The target is the GAF domain of the Nif-specific regulatory protein from Rhodobacter capsulatus: DPVAEVPQIFNVLSSFLDLRHGVLALLAEPGEGAGVNPYVIAATAFQRSPEAPAADVLPDAVARIVFRSGVPFVSFDLAAEFGAEAVPKRLRDAGQTLIAVPLRDPERSHFVLGVLAAYRSHDHNRSGFSDADVRVLTMVASLLEQAL

The starting binder is a nanobody of 120 residues: QVQLVESGGGLVQAGGSLRLSCAASGFTGSIIMMAWYRQAPGKQRELVAAIFDWGMTYYADFVKGRFTISRGNAKNTVYLQMNSLSVEDTAVYYCATIIPIPDEPLRLYWGQGTQVTVSS

This is the structural model for those sequences.
Amino acid sequence: DPVAEVPQIFNVLSSFLDLRHGVLALLAEPGEGAGVNPYVIAATAFQRSPEAPAADVLPDAVARIVFRSGVPFVSFDLAAEFGAEAVPKRLRDAGQTLIAVPLRDPERSHFVLGVLAAYRSHDHNRSGFSDADVRVLTMVASLLEQAL
Amino acid sequence: QVQLVESGGGLVQAGGSLRLSCAASGFTGSIIMMAWYRQAPGKQRELVAAIFDWGMTYYADFVKGRFTISRGNAKNTVYLQMNSLSVEDTAVYYCATIIPIPDEPLRLYWGQGTQVTVSS
Repeated sequence: DPVAEVPQIFNVLSSFLDLRHGVLALLAEPGEGAGVNPYVIAATAFQRSPEAPAADVLPDAVARIVFRSGVPFVSFDLAAEFGAEAVPKRLRDAGQTLIAVPLRDPERSHFVLGVLAAYRSHDHNRSGFSDADVRVLTMVASLLEQAL
Repeated sequence: QVQLVESGGGLVQAGGSLRLSCAASGFTGSIIMMAWYRQAPGKQRELVAAIFDWGMTYYADFVKGRFTISRGNAKNTVYLQMNSLSVEDTAVYYCATIIPIPDEPLRLYWGQGTQVTVSS
């Protein structure tokens, strides 16, 4: 059951990558208007939040960029780059570095099924995500793709 | 190397207008997003307006219909038409873009900024 494993995966990633928060967002419904309507599974570590609003955990602009491009996105300072409102409310006590990677359809590699995102708080670790960090998160996303 | 060059800044009286331009170069892919940000002294940088390759535009609440973002005929140019300027609009304005670079994650690339000063 890959959905049941997601909190444990974030626990491991949190320890390894110094993460404050993690998000797994999957497409909830196909093709509604111009928007993206992800279903948020993610929680920091210990909780799943299937009813949590996606905007509280993953900025709309970031989600759309990753869903449309199929390419990882990184931001050193999310508030500076996308505005304070883009940062989830409970993460606004500090600056946030964000990485977001796509989850792809195994049979249609250009089709993005979801986004795996991670936040690192500046008050704990001000380093941006390195190329190695991007590769680790991309690898985790690839494993999740196969389990879904 | 991605380069963003802003122009069009300067001194203008309140109620006046300015048009900022930004030209992007040093890449081969299509630009996903072009945007204008501003930073007033002692304040955080804030998004002013964005235009995306799928046609969507975004404007910050403080714009209140006074500014218009647009792309030029050349795909790599973005403009910000600023009307009805007030002293609160005084800031350094930065062009920013999201550009796909092969084998790299997407990120914002920034210009050096252009000063806009609105006198009362």

The site combines helical residues of the target, including Arg64, Ile65, Arg68 and Glu81, with a hydrophobic stretch of loop and strand from Val71 to Val74. The nanobody initially sets CDR2 against the arginine-bearing helix and CDR3 along the strand, while its Tyr37 and Leu108 meet target Glu81. Numbering runs sequentially along each chain and follows no antibody scheme. Every structure and every effect on binding described here is predicted by computation, not measured.

The first round makes the replacement W54Q in CDR2, removing a tryptophan that lies against target Arg64, Ile65 and Arg68. The variant underperforms the starting design in silico and cannot be placed reliably on the target. Glutamine probably lacks the broad surface with which the indole covers this helix.

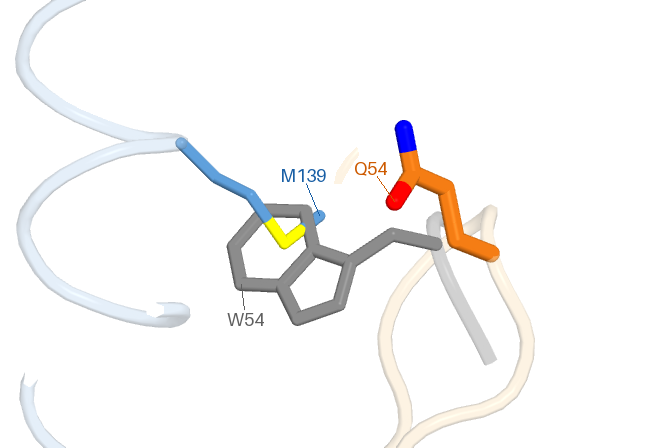
W54Q near target Met139, with the old binder overlaid on the new pose, the old side chain in gray, the new one in orange and the target in blue. Here and below, any dashes link polar atoms that lie close in one sampled model; the text counts only contacts that most of the models share.

The starting design, still the current lead, next receives L106D. This CDR3 leucine touches target Val71 and Phe73, and its backbone hydrogen-bonds to those of target Pro72 and Val74. In silico, the replacement underperforms. No dependable pose emerges, plausibly because a carboxylate is costly to bury among nonpolar side chains.

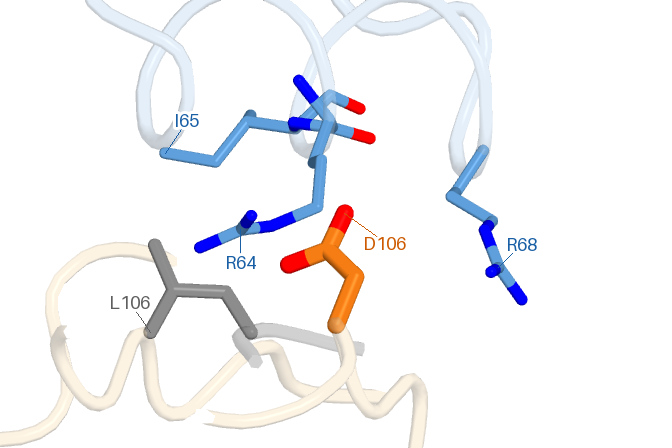
L106D with target Arg64, Ile65 and Arg68, the old binder overlaid on the new pose.

W54E+L106W alters both the binder's tryptophan on the helix and its leucine on the strand. The pair underperforms the current lead in silico, and its placement is uncertain. Lost helix coverage or crowding at the strand could be responsible, but the effects cannot be separated.

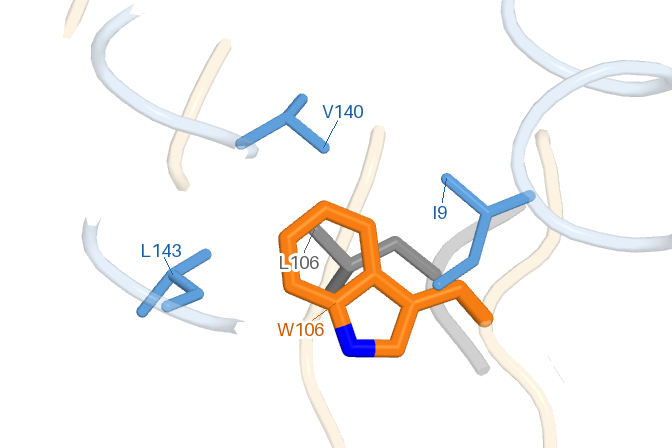
L106W with target Ile9, Val140 and Leu143, the old binder overlaid on the new pose.

I98M replaces a CDR3 isoleucine that rests on target Phe73. This variant also underperforms in silico, with no well-defined pose. Since both residues are hydrophobic, the compact, branched shape of isoleucine may be what matters.

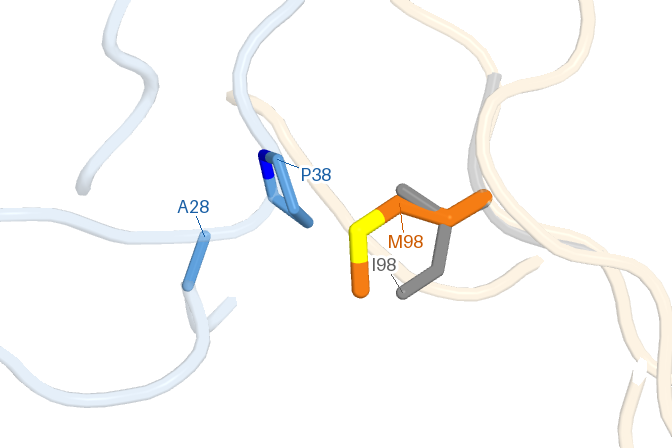
I98M with target Ala28 and Pro38, the old binder overlaid on the new pose.

P105R exchanges the CDR3 proline that sits against target Pro72 and Val74. The result underperforms in silico and is set aside. The model finds no convincing complex, perhaps because arginine supplies neither the small nonpolar ring nor the backbone restraint of proline.

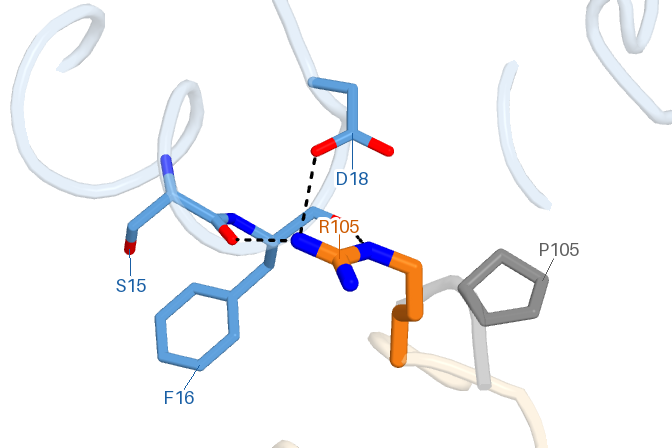
P105R with target Ser15, Phe16 and Asp18, the old binder overlaid on the new pose.

M56E changes a CDR2 methionine that has no persistent contact with the target. It outperforms the starting design in silico by a wide margin and becomes the current lead. The new glutamate forms a salt bridge with target Arg64, which suggests that an idle position now complements the positive charge of the helix.

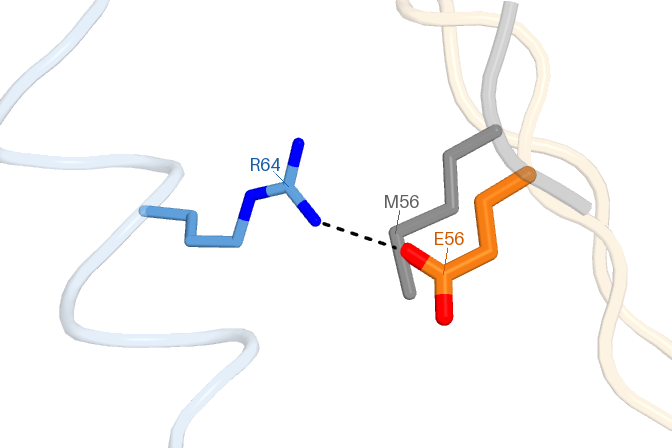
M56E with target Arg64.

On this new background, L106D again removes the leucine that contacts target Val71 and Phe73. The variant greatly underperforms the current lead in silico and has no reliable pose. The added salt bridge apparently cannot compensate for a charge placed on the hydrophobic patch.

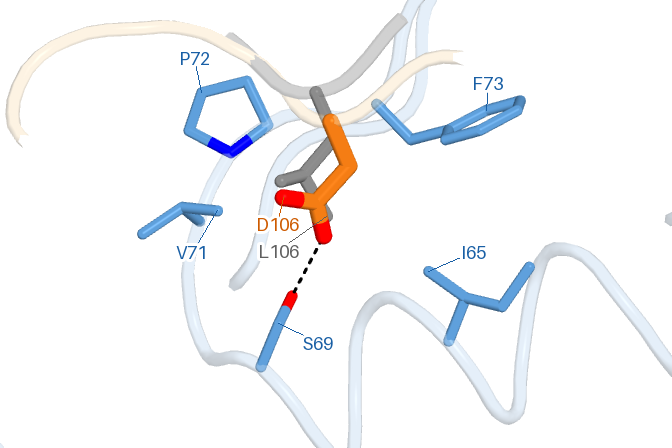
L106D with target Ile65, Ser69, Val71, Pro72 and Phe73.

W54Q is likewise repeated, taking the indole off the target helix while the binder keeps Glu56. In silico it underperforms heavily. Its position on the target is unresolved, consistent with the tryptophan still helping to seat CDR2.

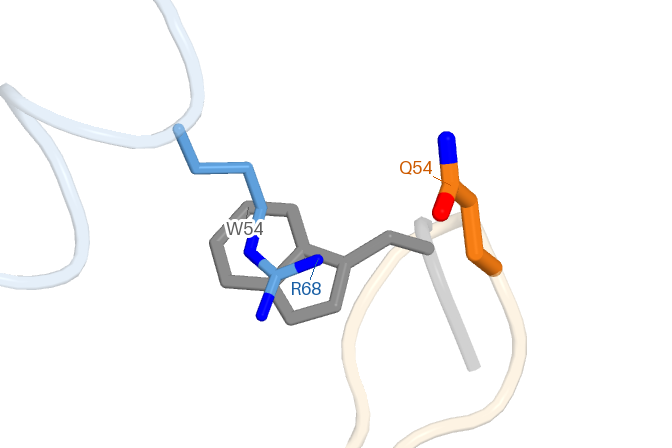
W54Q with target Arg68, the old binder overlaid on the new pose.

In CDR1, M33Y replaces a methionine that leans on target Phe82. The variant performs on a par with the current lead in silico and is not kept. The tyrosine only grazes Phe82, while binder Phe52, Leu108 and Trp110 gain contacts with target Ile65, Phe82 and Glu81, respectively. Binder Asp53 loses its salt bridge to target Arg68, and binder Trp54 its contact with target Ile65, so gains and losses may cancel.

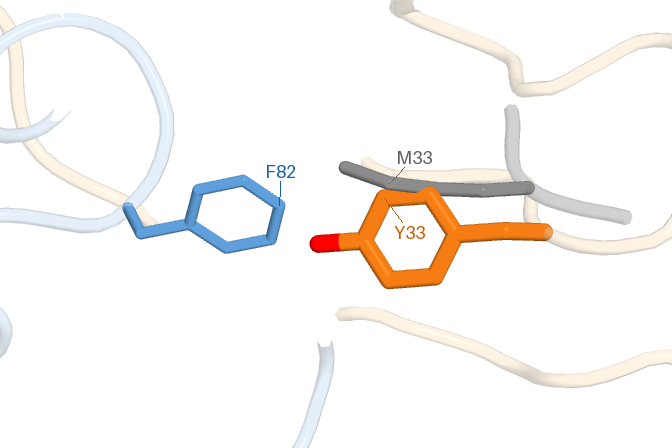
M33Y with target Phe82.

D53N+E56M neutralizes the CDR2 carboxylates that pair with target Arg68 and Arg64, respectively. The double replacement falls far behind, underperforming in silico with no trustworthy pose. Lost charge complementarity is the likely cause, although undoing M56E might suffice, leaving the contribution of binder Asp53 unknown.

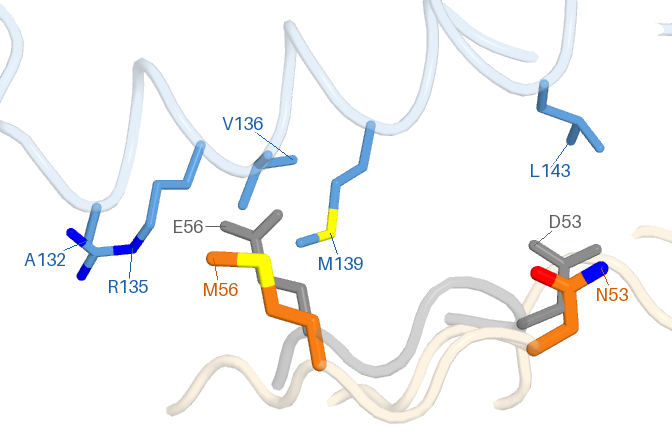
D53N+E56M with target Ala132, Arg135, Val136, Met139 and Leu143, the old binder overlaid on the new pose.

M33R returns to the binder methionine beside target Phe82. This design outperforms the current lead in silico and takes its place. Arginine keeps the Phe82 contact and hydrogen-bonds to the backbone of target Glu81, while binder Leu47 also comes against Phe82. Its aliphatic stem seems to do the work of methionine, with the polar tip adding a bond that neither methionine nor tyrosine makes here.

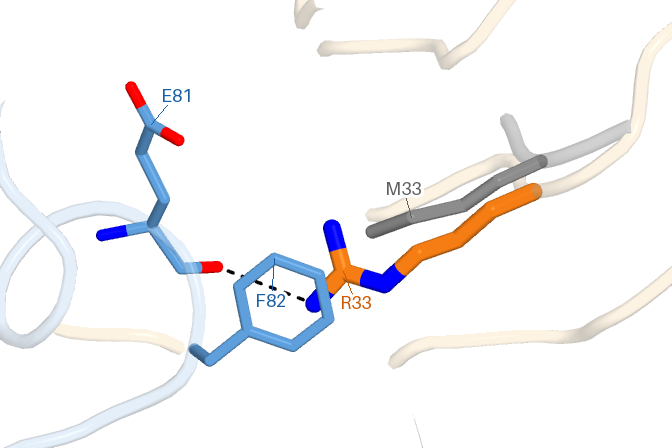
M33R with target Glu81 and Phe82.

I32V shortens the neighbouring CDR1 isoleucine, which touches target Ile65. Performance in silico is essentially unchanged, and isoleucine stays. Valine reaches the same target residue, so the extra carbon appears dispensable.

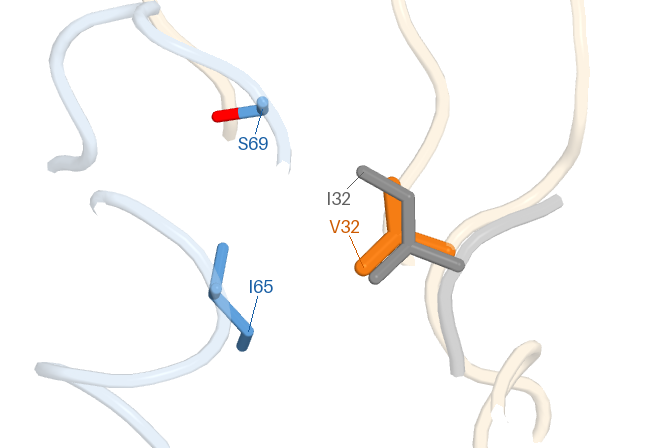
I32V with target Ile65 and Ser69.

I32T instead introduces a hydroxyl at that contact with target Ile65. The variant probably underperforms in silico and is not adopted. Threonine still touches Ile65 and is similar in size to valine, so any penalty may come from polarity against a nonpolar partner.

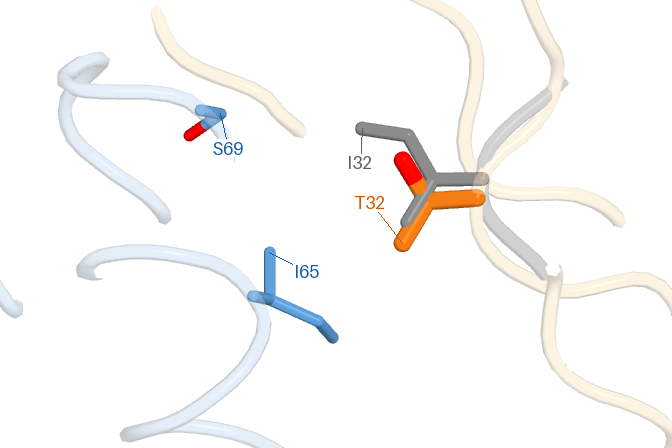
I32T with target Ile65 and Ser69.

R33M+I98E removes the binder arginine that engages target Glu81 and Phe82, along with an isoleucine that now only brushes target Ile65, Phe73 and Phe82. The combination underperforms severely in silico and yields no settled pose. The reversion gives up an earlier gain, and glutamate may be poorly tolerated in such hydrophobic surroundings, though I98E is not tested alone.

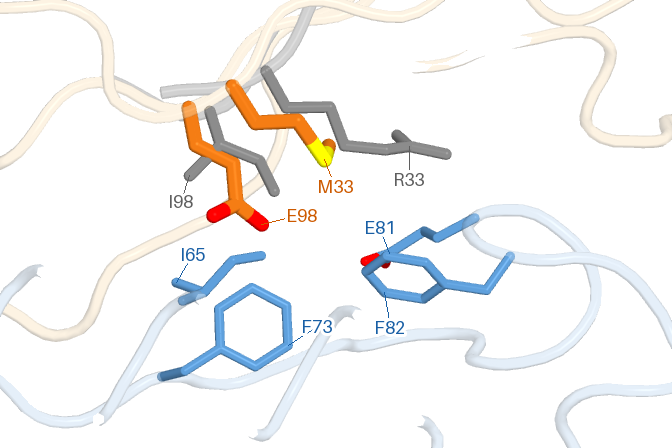
R33M+I98E with target Ile65, Phe73, Glu81 and Phe82.

With Arg33 and Glu56 both in the binder, W54Q once more replaces the tryptophan spanning target Arg64, Ile65 and Arg68. It underperforms the current lead in silico, though this time a pose is retained. Glutamine touches only Arg68, and binder Ile32 loses target Ile65. Binder Phe52 gains contact with target Arg64 and Ile65, and binder Glu56 with the surface of Arg64, but these adjustments seem not to make up for the indole.

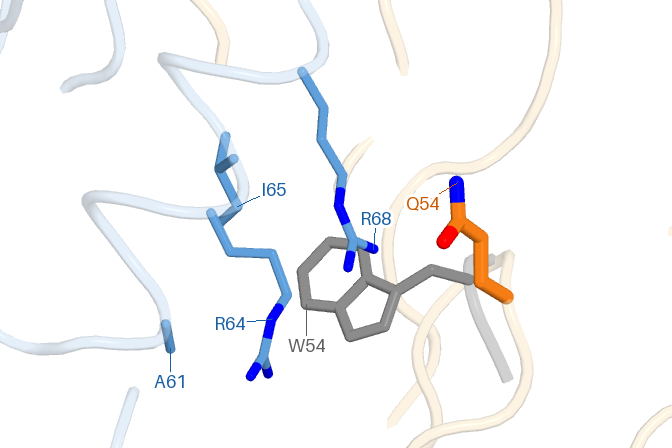
W54Q with target Ala61, Arg64, Ile65 and Arg68.

R107V replaces a CDR3 arginine lying against target Val74. The variant roughly matches the current lead in silico and is not carried forward. Valine contacts target Phe76 instead, and binder Tyr58 gains a hydrogen bond to target Glu85, suggesting an even trade in which the positive charge is not essential.

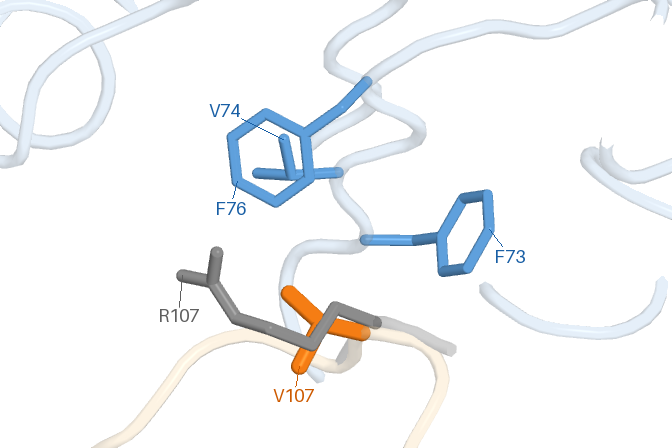
R107V with target Phe73, Val74 and Phe76.

Y58K+I99P changes a CDR2 tyrosine and a CDR3 isoleucine, neither in sustained contact with the target. Together they outperform the current lead in silico, and both are kept. Neither new residue engages the target steadily, and binder Leu47 loses target Phe82, so the contacts do not explain the gain. Proline might restrain CDR3, but neither replacement can be credited alone.

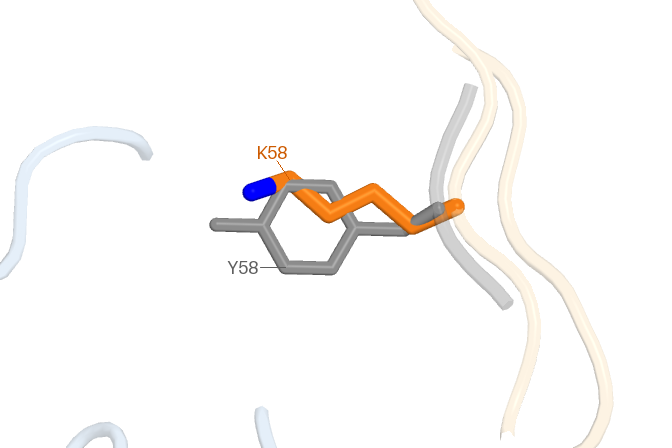
Y58K, with no target residue close enough to draw.

D103G removes the side chain of a CDR3 aspartate that has no regular partner on the target. It makes no appreciable difference in silico, and the aspartate is retained. Glycine is similarly unengaged, as expected for a position outside the interface.

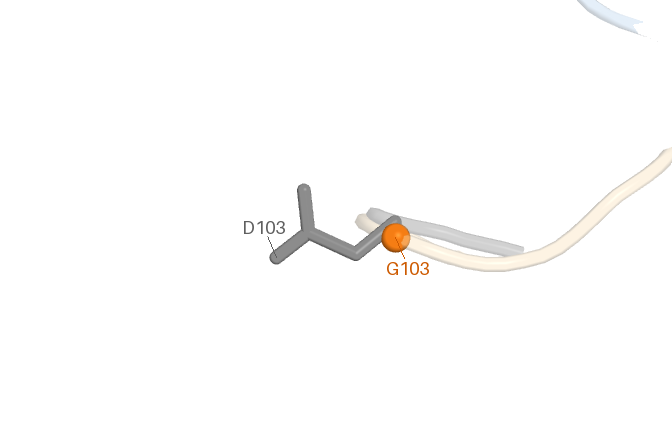
D103G, with no target residue close enough to draw.

The best design overall carries M33R+M56E+Y58K+I99P, has a confidently predicted interface and far outperforms the starting nanobody in silico: QVQLVESGGGLVQAGGSLRLSCAASGFTGSIIRMAWYRQAPGKQRELVAAIFDWGETKYADFVKGRFTISRGNAKNTVYLQMNSLSVEDTAVYYCATIPPIPDEPLRLYWGQGTQVTVSS

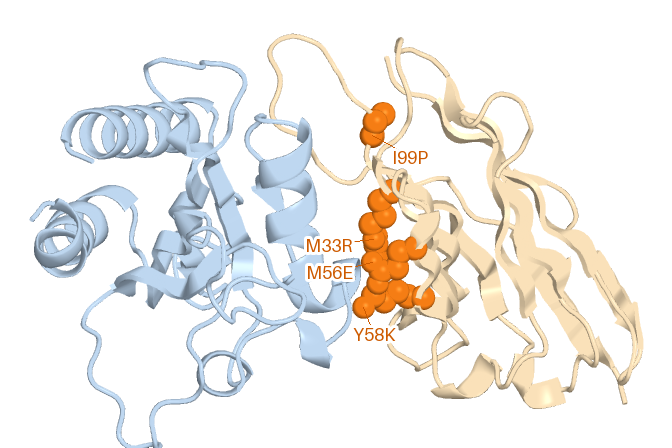
The final complex, with the target in pale blue, the binder in pale orange and the side chains that differ from the start as orange spheres.

Against this target, the predictions favor a binder that meets the basic helix with both charge and aromatic surface. An acidic side chain at binder position 56 pairs with target Arg64, and Trp54 covers target Arg64, Ile65 and Arg68. Binder Asp53 pairs with Arg68, although its separate value is untested, and position 32 accepts isoleucine or valine against Ile65. Along the target strand, the favored arrangement is nonpolar, with binder Pro105 and Leu106 covering Val71 to Val74 and the leucine's backbone pairing with the target's. At target Glu81 and Phe82, binder position 33 does best with arginine, whose long side chain both packs and donates a hydrogen bond, alongside the unchanged binder Tyr37 and Leu108.

The predictions also favor binder Lys58 and Pro99 as a pair, for reasons that remain unclear, and tolerate the replacements tried at 103 and 107. They argue against exchanging Trp54 for a smaller polar residue, placing charge at 105 or 106, neutralizing the CDR2 acids together, replacing Ile98 even with methionine and, less certainly, making position 32 polar.